Editing a minibinder against a Campylobacter HicA toxin

The target was a HicA family toxin from a Campylobacter type II toxin-antitoxin system, possibly a single domain of it: MITKDNLKQVLENLGFKNKNENYVKTINNYTLLIDYKNQSINYPKEIKIHDKTTSNFSHPENFVVFECVHRLLEKGYKAEHLELEPKWNLGRDKKRW

The starting binder had 81 residues: EDWRELLREIGLEELFPEDDIVVAYDEDDDNYFVFRTSNGPMLIAILALPDGRLKISAYGEDDEDDDARRFRELLKIKERQ

Backbone model:
Amino acid sequence: MITKDNLKQVLENLGFKNKNENYVKTINNYTLLIDYKNQSINYPKEIKIHDKTTSNFSHPENFVVFECVHRLLEKGYKAEHLELEPKWNLGRDKKRW
Amino acid sequence: EDWRELLREIGLEELFPEDDIVVAYDEDDDNYFVFRTSNGPMLIAILALPDGRLKISAYGEDDEDDDARRFRELLKIKERQ
Repeated sequence: MITKDNLKQVLENLGFKNKNENYVKTINNYTLLIDYKNQSINYPKEIKIHDKTTSNFSHPENFVVFECVHRLLEKGYKAEHLELEPKWNLGRDKKRW
Repeated sequence: EDWRELLREIGLEELFPEDDIVVAYDEDDDNYFVFRTSNGPMLIAILALPDGRLKISAYGEDDEDDDARRFRELLKIKERQ
């Protein structure tokens, strides 16, 4: 499980490069950037993110989302096809995507 | 479209052991699945759409978001079956 305490080691194991308190990795021209100064996860701009709370270090579930996205991009999924933290208009409420 | 194949393909099975996964189907929207992690009350929801898009969300234990509540309700219904 990725935590705030082990995150740097995980990033190094995944091939991220440290540059001025940033950990950066580019996969198929998409860039993942972990900003330690601001404690934020910066996803490629092509990924639609509906709620910015997915980017902070305070909620450990955000690291699980990060791990999912990293592996999806490595498998060749297009960032334009990824949406994070959508409003899920499930059928018993109003529906729209 | 097969969420199990998706998990296997992307290597997330270790985060979602079968014993801790609950899959739900929302008949109203023809949507598949809500998942749990093995290490606690976090809720990770993944939806694979027919056009190839993936939607991913995560909720902590005390998340009062309307969608998190709905997902937990779906999980409770599925667990009773």

The site combined a helical face of the target, from Pro60 to Lys75, a strand from Leu82 to Leu84, and the following loop, which carried Trp88. The binder's fourth strand paired with the target's strand. All structures and binding outcomes here came from computation, not measurement. Each candidate was made from, and compared with, the best design so far, called the template.

1. With valine in place of the binder's Ala58, binding was presumably maintained. This fourth-strand position kept its contact with target Glu61 and its backbone hydrogen bond to Glu85, and now reached Val64 and Val65. There seemed to be room for a larger side chain but little reward, and the template stayed.

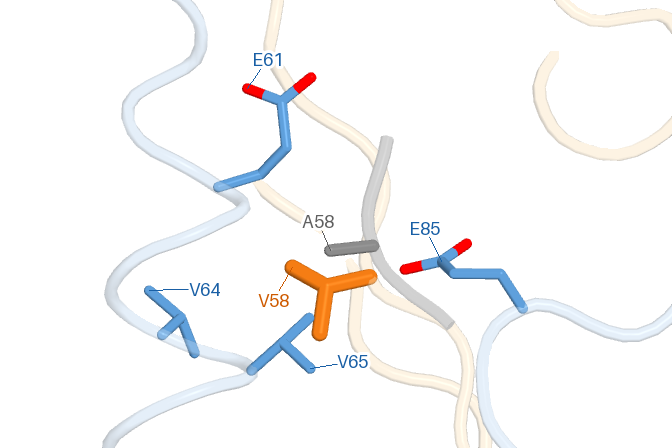
Valine in place of Ala58 near target Glu61, Val64, Val65 and Glu85, with the old side chain gray, the new one orange and target residues blue. Only one of the repeated predictions is pictured each time, with dashes for its possible hydrogen bonds; a bond that most other predictions lack is treated as absent in the text.

2. Leucine in place of Ala45, on the binder's third strand, seemed to do little for predicted binding. Alanine had grazed target Trp88, whereas leucine rested against it. Contacts lost elsewhere, with target Leu72, Leu90 and Gly91, may have offset that gain. The edit was not kept.

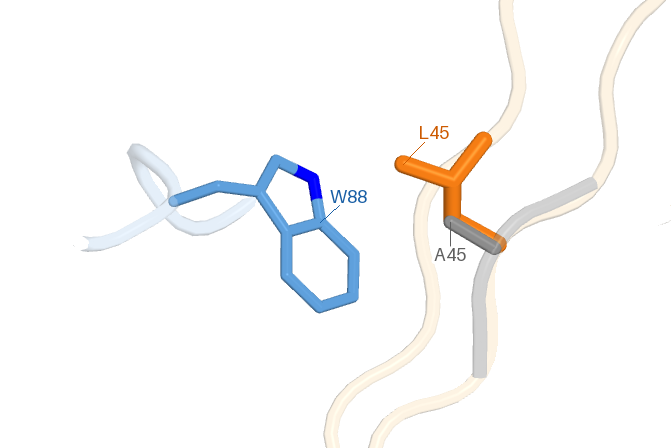
Leucine in place of Ala45, beside target Trp88.

3. With aspartate in place of the same Ala45, predicted binding appeared diminished. The binder shifted, and the aspartate only brushed target Leu90. Since leucine had been tolerated, the likely trouble was a charge in nonpolar surroundings rather than size. The template stood.

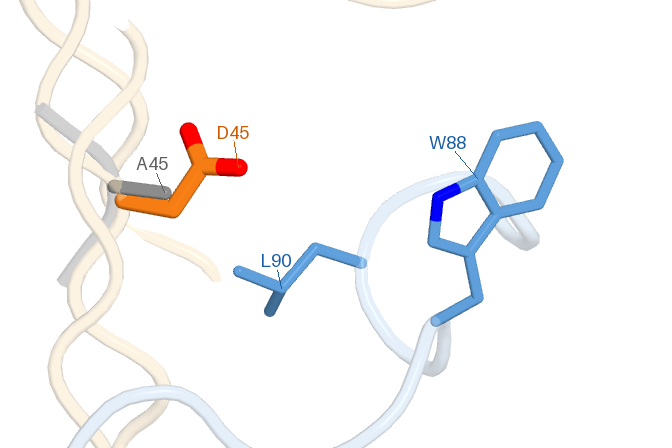
Aspartate in place of Ala45, with target Trp88 and Leu90.

4. Given lysine in place of Leu6, in the binder's first helix, predicted affinity increased. Neither residue touched the target steadily, so the effect was probably indirect. Binder Ile10 traded its contact with target Leu72 for a backbone hydrogen bond to Tyr77, and binder Ala45 settled against Trp88. This candidate became the template.

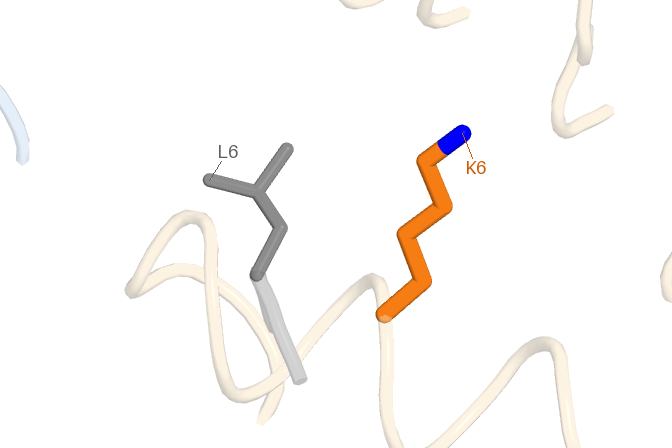
Lysine in place of Leu6, with the old binder laid onto the new pose and no target residue near enough to draw.

5. With valine in place of the binder's Tyr59, binding was presumably much reduced. The tyrosine had hydrogen-bonded to target Trp88 from the fourth strand, while valine made no steady contact. A short nonpolar side chain apparently could not reach or satisfy the polar groups nearby. The edit was dropped.

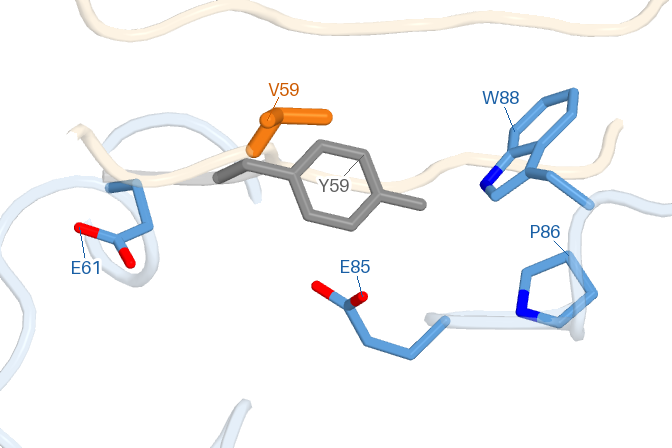
Valine in place of Tyr59, with target Glu61, Glu85, Pro86 and Trp88.

6. Leucine in place of Glu14, in the loop after the binder's first helix, seemed to hurt predicted binding badly. The salt bridge to target Arg71 vanished, the pose shifted, and binder Leu12 lost Cys68 and Arg71. The charge pair may have held this loop against the target's helix. The template was unchanged.

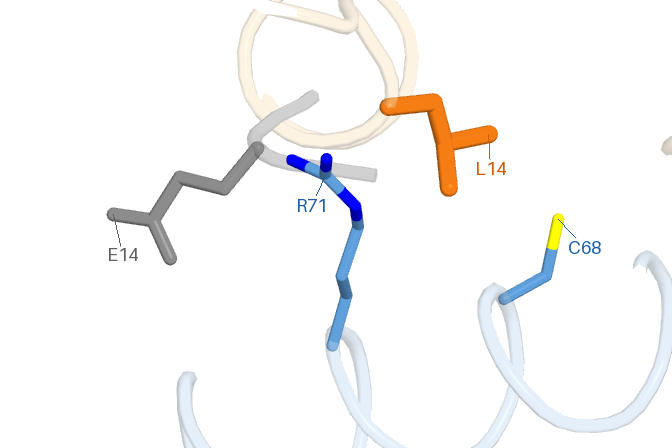
Leucine in place of Glu14 near target Cys68 and Arg71, with the old binder laid onto the new pose.

7. With methionine in place of the binder's Asp26, tyrosine in place of Leu54 and glutamate in place of Asp67, predicted binding appeared diminished. Position 26 had hardly touched the target. Tyr54 kept the strand pairing and target Tyr77 but lost Leu72 and Leu82, while Glu67 lost a salt bridge to Lys87 and a hydrogen bond to Trp88's backbone. No single edit could be blamed, and none was kept.

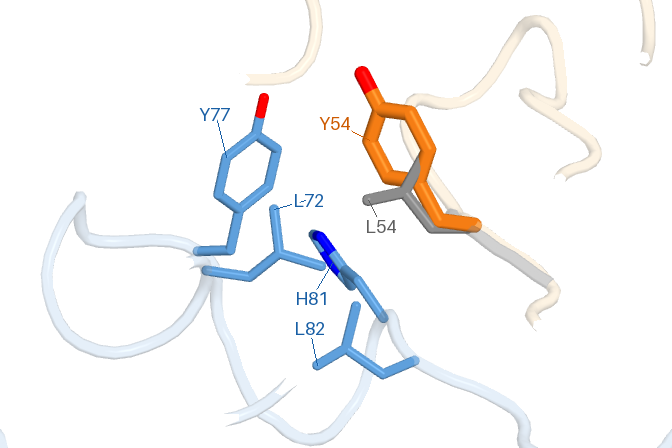
Tyrosine in place of Leu54, with target Leu72, Tyr77, His81 and Leu82.

8. Given glycine in place of the binder's Leu12, predicted affinity fell sharply. This loop leucine had lain against target Cys68, Arg71 and Leu72, and glycine touched nothing steadily. The edit removed nonpolar cover and probably loosened the loop too. The template stayed.

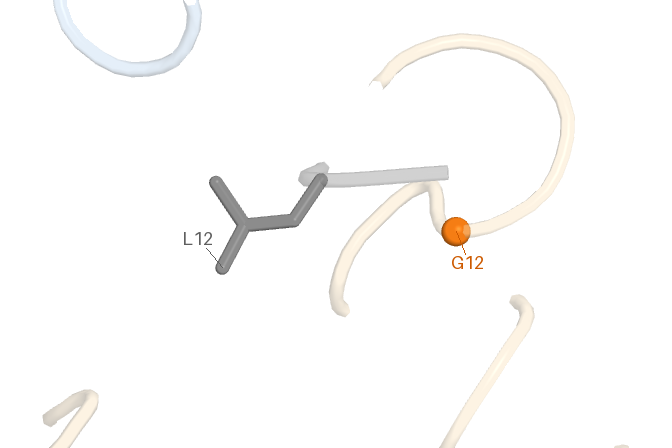
Glycine in place of Leu12, with the old binder laid onto the new pose and no target residue near enough to draw.

9. With methionine in place of the binder's Leu54, tyrosine in place of Lys55 and glutamate in place of Ile56, binding was presumably much reduced. The original residues had supplied strand pairing and contacts from target Leu72 to Trp88; now the binder could not be placed reliably. A charge facing the nonpolar patch was one plausible cause, but was not isolated. All three were discarded.

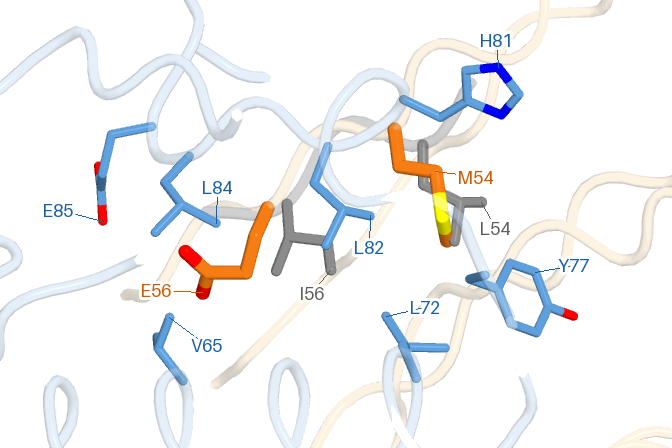
Glutamate in place of Ile56 and methionine in place of Leu54, with target residues including Val65, Leu72, Leu82 and Leu84.

10. Aspartate in place of the binder's Glu27, leucine in place of Val34 and alanine in place of Ser57 together seemed to leave predicted binding about level. Position 27 moved from target Asn89 to Lys94, and position 34 stayed out of contact. Ala57 still lay against target Glu85 and Trp88 without serine's hydrogen bond, suggesting that bond was dispensable here. The template stood.

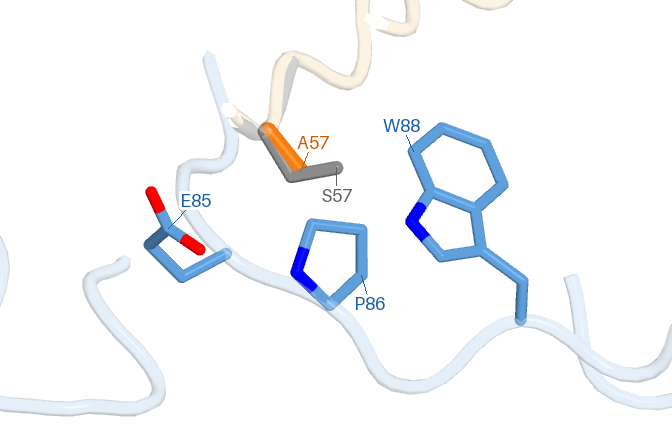
Alanine in place of Ser57, with target Glu85, Pro86 and Trp88.

11. With glutamate in place of Ile10, in the binder's first helix, predicted binding appeared greatly diminished. A hydrogen bond to target Tyr77 remained, but binder Leu12 lost Cys68 and Arg71, and Gly60 lost its backbone bond to Glu61. The charge may have unsettled the neighboring nonpolar packing. The edit was dropped.

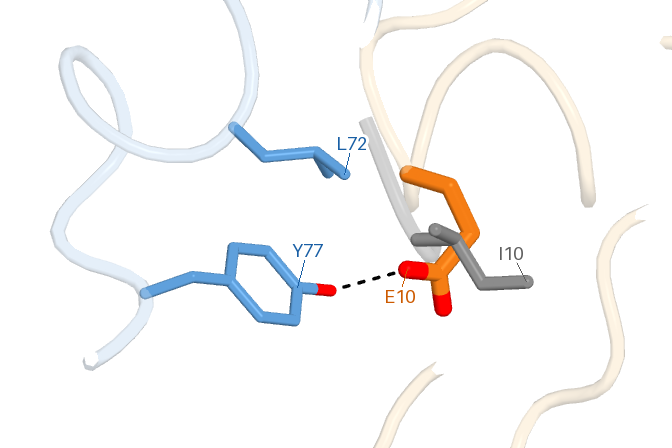
Glutamate in place of Ile10, with target Leu72 and Tyr77.

12. Given methionine in place of the binder's Phe16, predicted affinity dropped steeply. The ring had reached from its loop to target Val64 and Cys68, and methionine held neither. Being nonpolar was apparently not enough without the ring's breadth and rigidity. The template stayed.

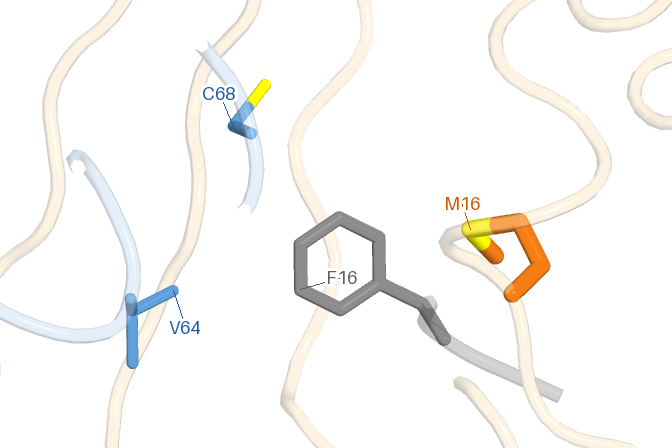
Methionine in place of Phe16, with target Val64 and Cys68.

13. With aspartate alone in place of the binder's Leu54, binding was presumably much reduced. Backbone bonds to target His81 and Glu83 survived, but the side chain lost Leu72, Tyr77 and Leu82. Strand pairing seemingly could not compensate for a short, charged group in this nonpolar pocket. Leucine was retained.

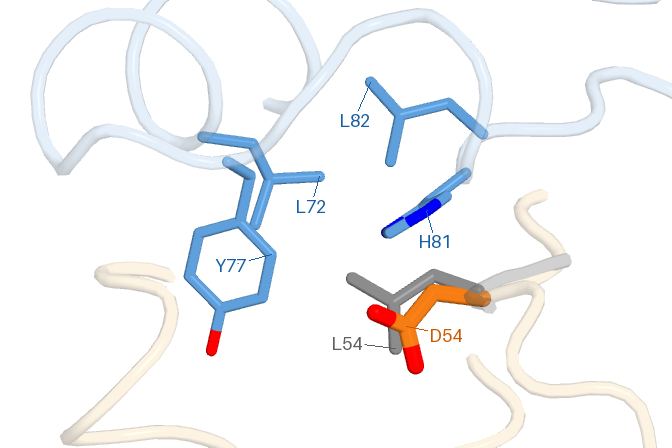
Aspartate in place of Leu54, with target Leu72, Tyr77, His81 and Leu82.

14. Alanine in place of the binder's Leu15 seemed to hurt predicted binding severely. Contacts with target Glu67 and Cys68 gave way to a backbone hydrogen bond to Arg71, the pose shifted, and binder Leu12 lost Cys68 and Arg71. The loop's large side chains probably supported one another. The edit was not kept.

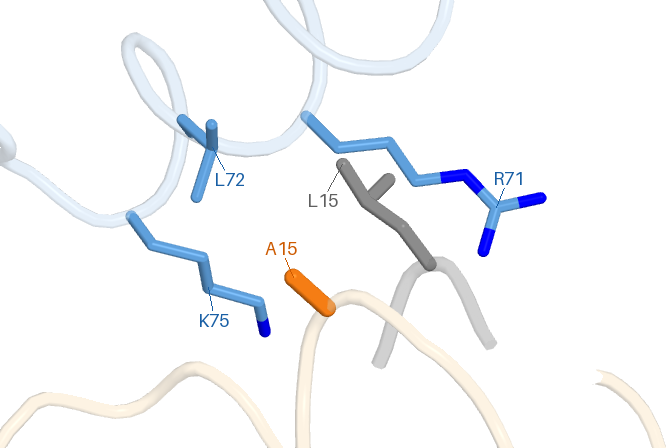
Alanine in place of Leu15 near target Arg71, Leu72 and Lys75, with the old binder laid onto the new pose.

15. With phenylalanine in place of Met42, on the binder's third strand, predicted binding appeared enhanced. The ring kept target Met1, Pro60 and Glu61 and added Val64, while binder Leu47 gained Trp97. A broad, rigid side chain likely covered this patch more fully. This candidate became the template.

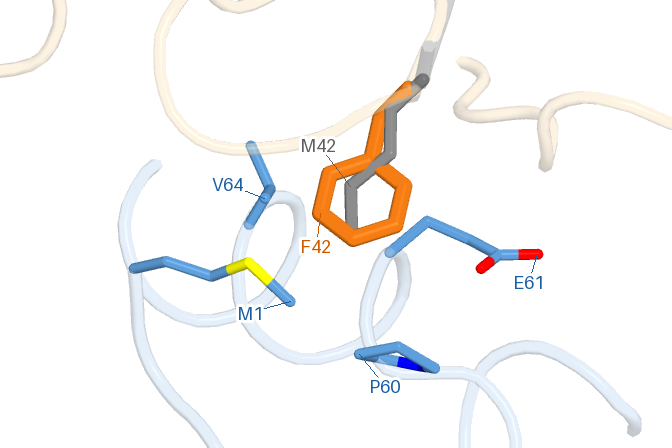
Phenylalanine in place of Met42, with target Met1, Pro60, Glu61 and Val64.

16. Given arginine in place of the binder's Ser38, arginine in place of Tyr59 and glutamate in place of Asp66, predicted affinity increased. Positions 38 and 66 made no steady contact before or after. Tyr59 had by now only skimmed target Glu61 and Glu85, whereas arginine formed a salt bridge with Glu85. That was a plausible contributor, though never tested alone. All three edits entered the template.

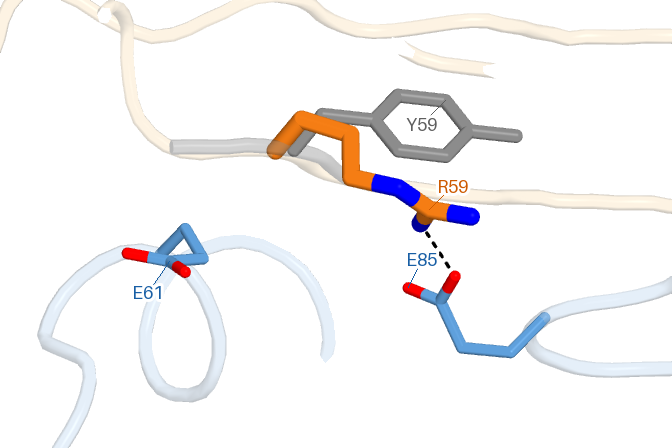
Arginine in place of Tyr59, with target Glu61 and Glu85.

17. With proline in place of the binder's Ala24, binding was presumably much reduced. Neither residue held the target, so contacts offered no explanation. Proline lacks a backbone amide hydrogen and may have disturbed the binder's first strand. The template stayed.

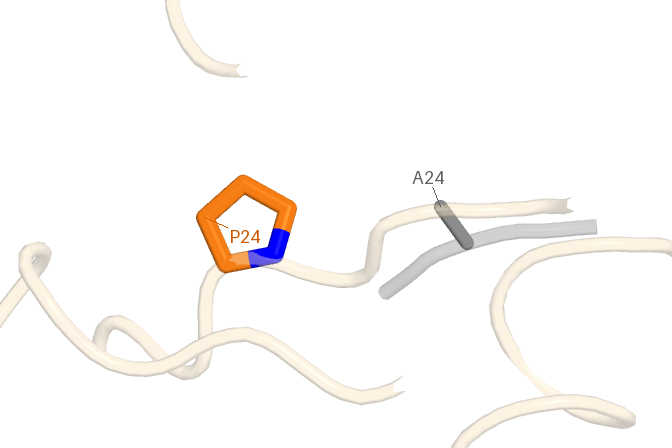
Proline in place of Ala24, with the old binder laid onto the new pose and no target residue near enough to draw.

18. Leucine in place of the binder's Lys6, aspartate in place of Glu9 and isoleucine in place of Asp67 seemed to hurt predicted binding greatly. The first edit reversed an earlier gain, and the second removed a faint touch on target Tyr77. The third, in the second helix, lost both packing and a hydrogen bond with target Trp88. Their shares could not be separated, and none was kept.

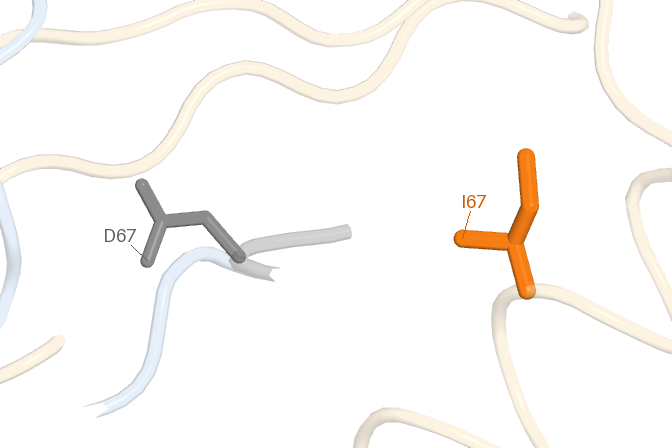
Isoleucine in place of Asp67, with the old binder laid onto the new pose and no target residue near enough to draw.

19. With glycine in place of the binder's Asp29, predicted binding appeared greatly diminished. This loop position had no steady target contact in either design, although binder Tyr32 lost Trp88. Added flexibility was a possible cause, but the contacts left it unclear. The edit was dropped.

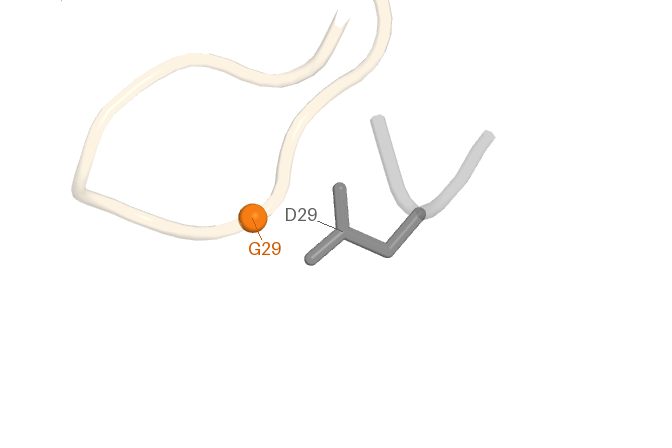
Glycine in place of Asp29, with the old binder laid onto the new pose and no target residue near enough to draw.

The best design overall was candidate 16, carrying Lys6, Arg38, Phe42, Arg59 and Glu66. Its interface was modelled with confidence, and it was predicted to bind far better than the start: EDWREKLREIGLEELFPEDDIVVAYDEDDDNYFVFRTRNGPFLIAILALPDGRLKISARGEDDEDEDARRFRELLKIKERQ

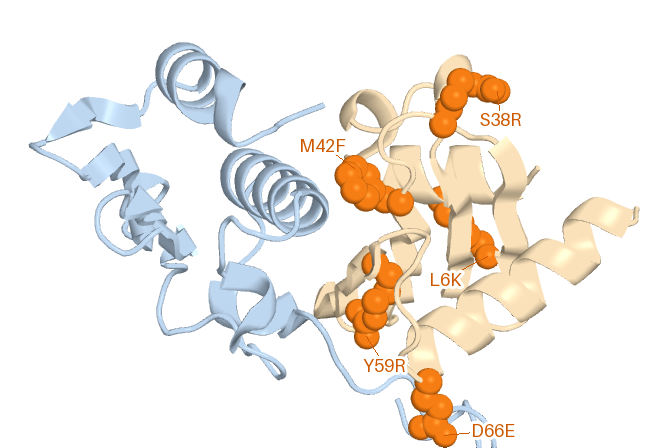
The final complex, with the target pale blue, the binder pale orange and side chains that differ from the start as orange spheres.

What, then, did this target want? The predictions favored a binder strand paired with target His81, Glu83 and Glu85, with Leu54 filling the pocket of Leu72, Tyr77 and Leu82. Along the target's helix, they favored large nonpolar side chains at binder positions 12 and 15, and aromatic rings at 16 and 42. Target Trp88 lay among binder Tyr32, Ala45, Leu47, Lys55, Ser57, Asp67 and Phe71.

Around this core, the predictions favored complementary charges: binder Glu14 against target Arg71 and, less certainly, binder Arg59 against target Glu85. Away from direct contact, they preferred lysine to leucine at binder position 6. They disfavored acidic residues at binder positions 10, 45 and 54, shortened side chains at 12, 15 and 59, and proline at 24 or glycine at 29, where the binder's own shape was probably at stake.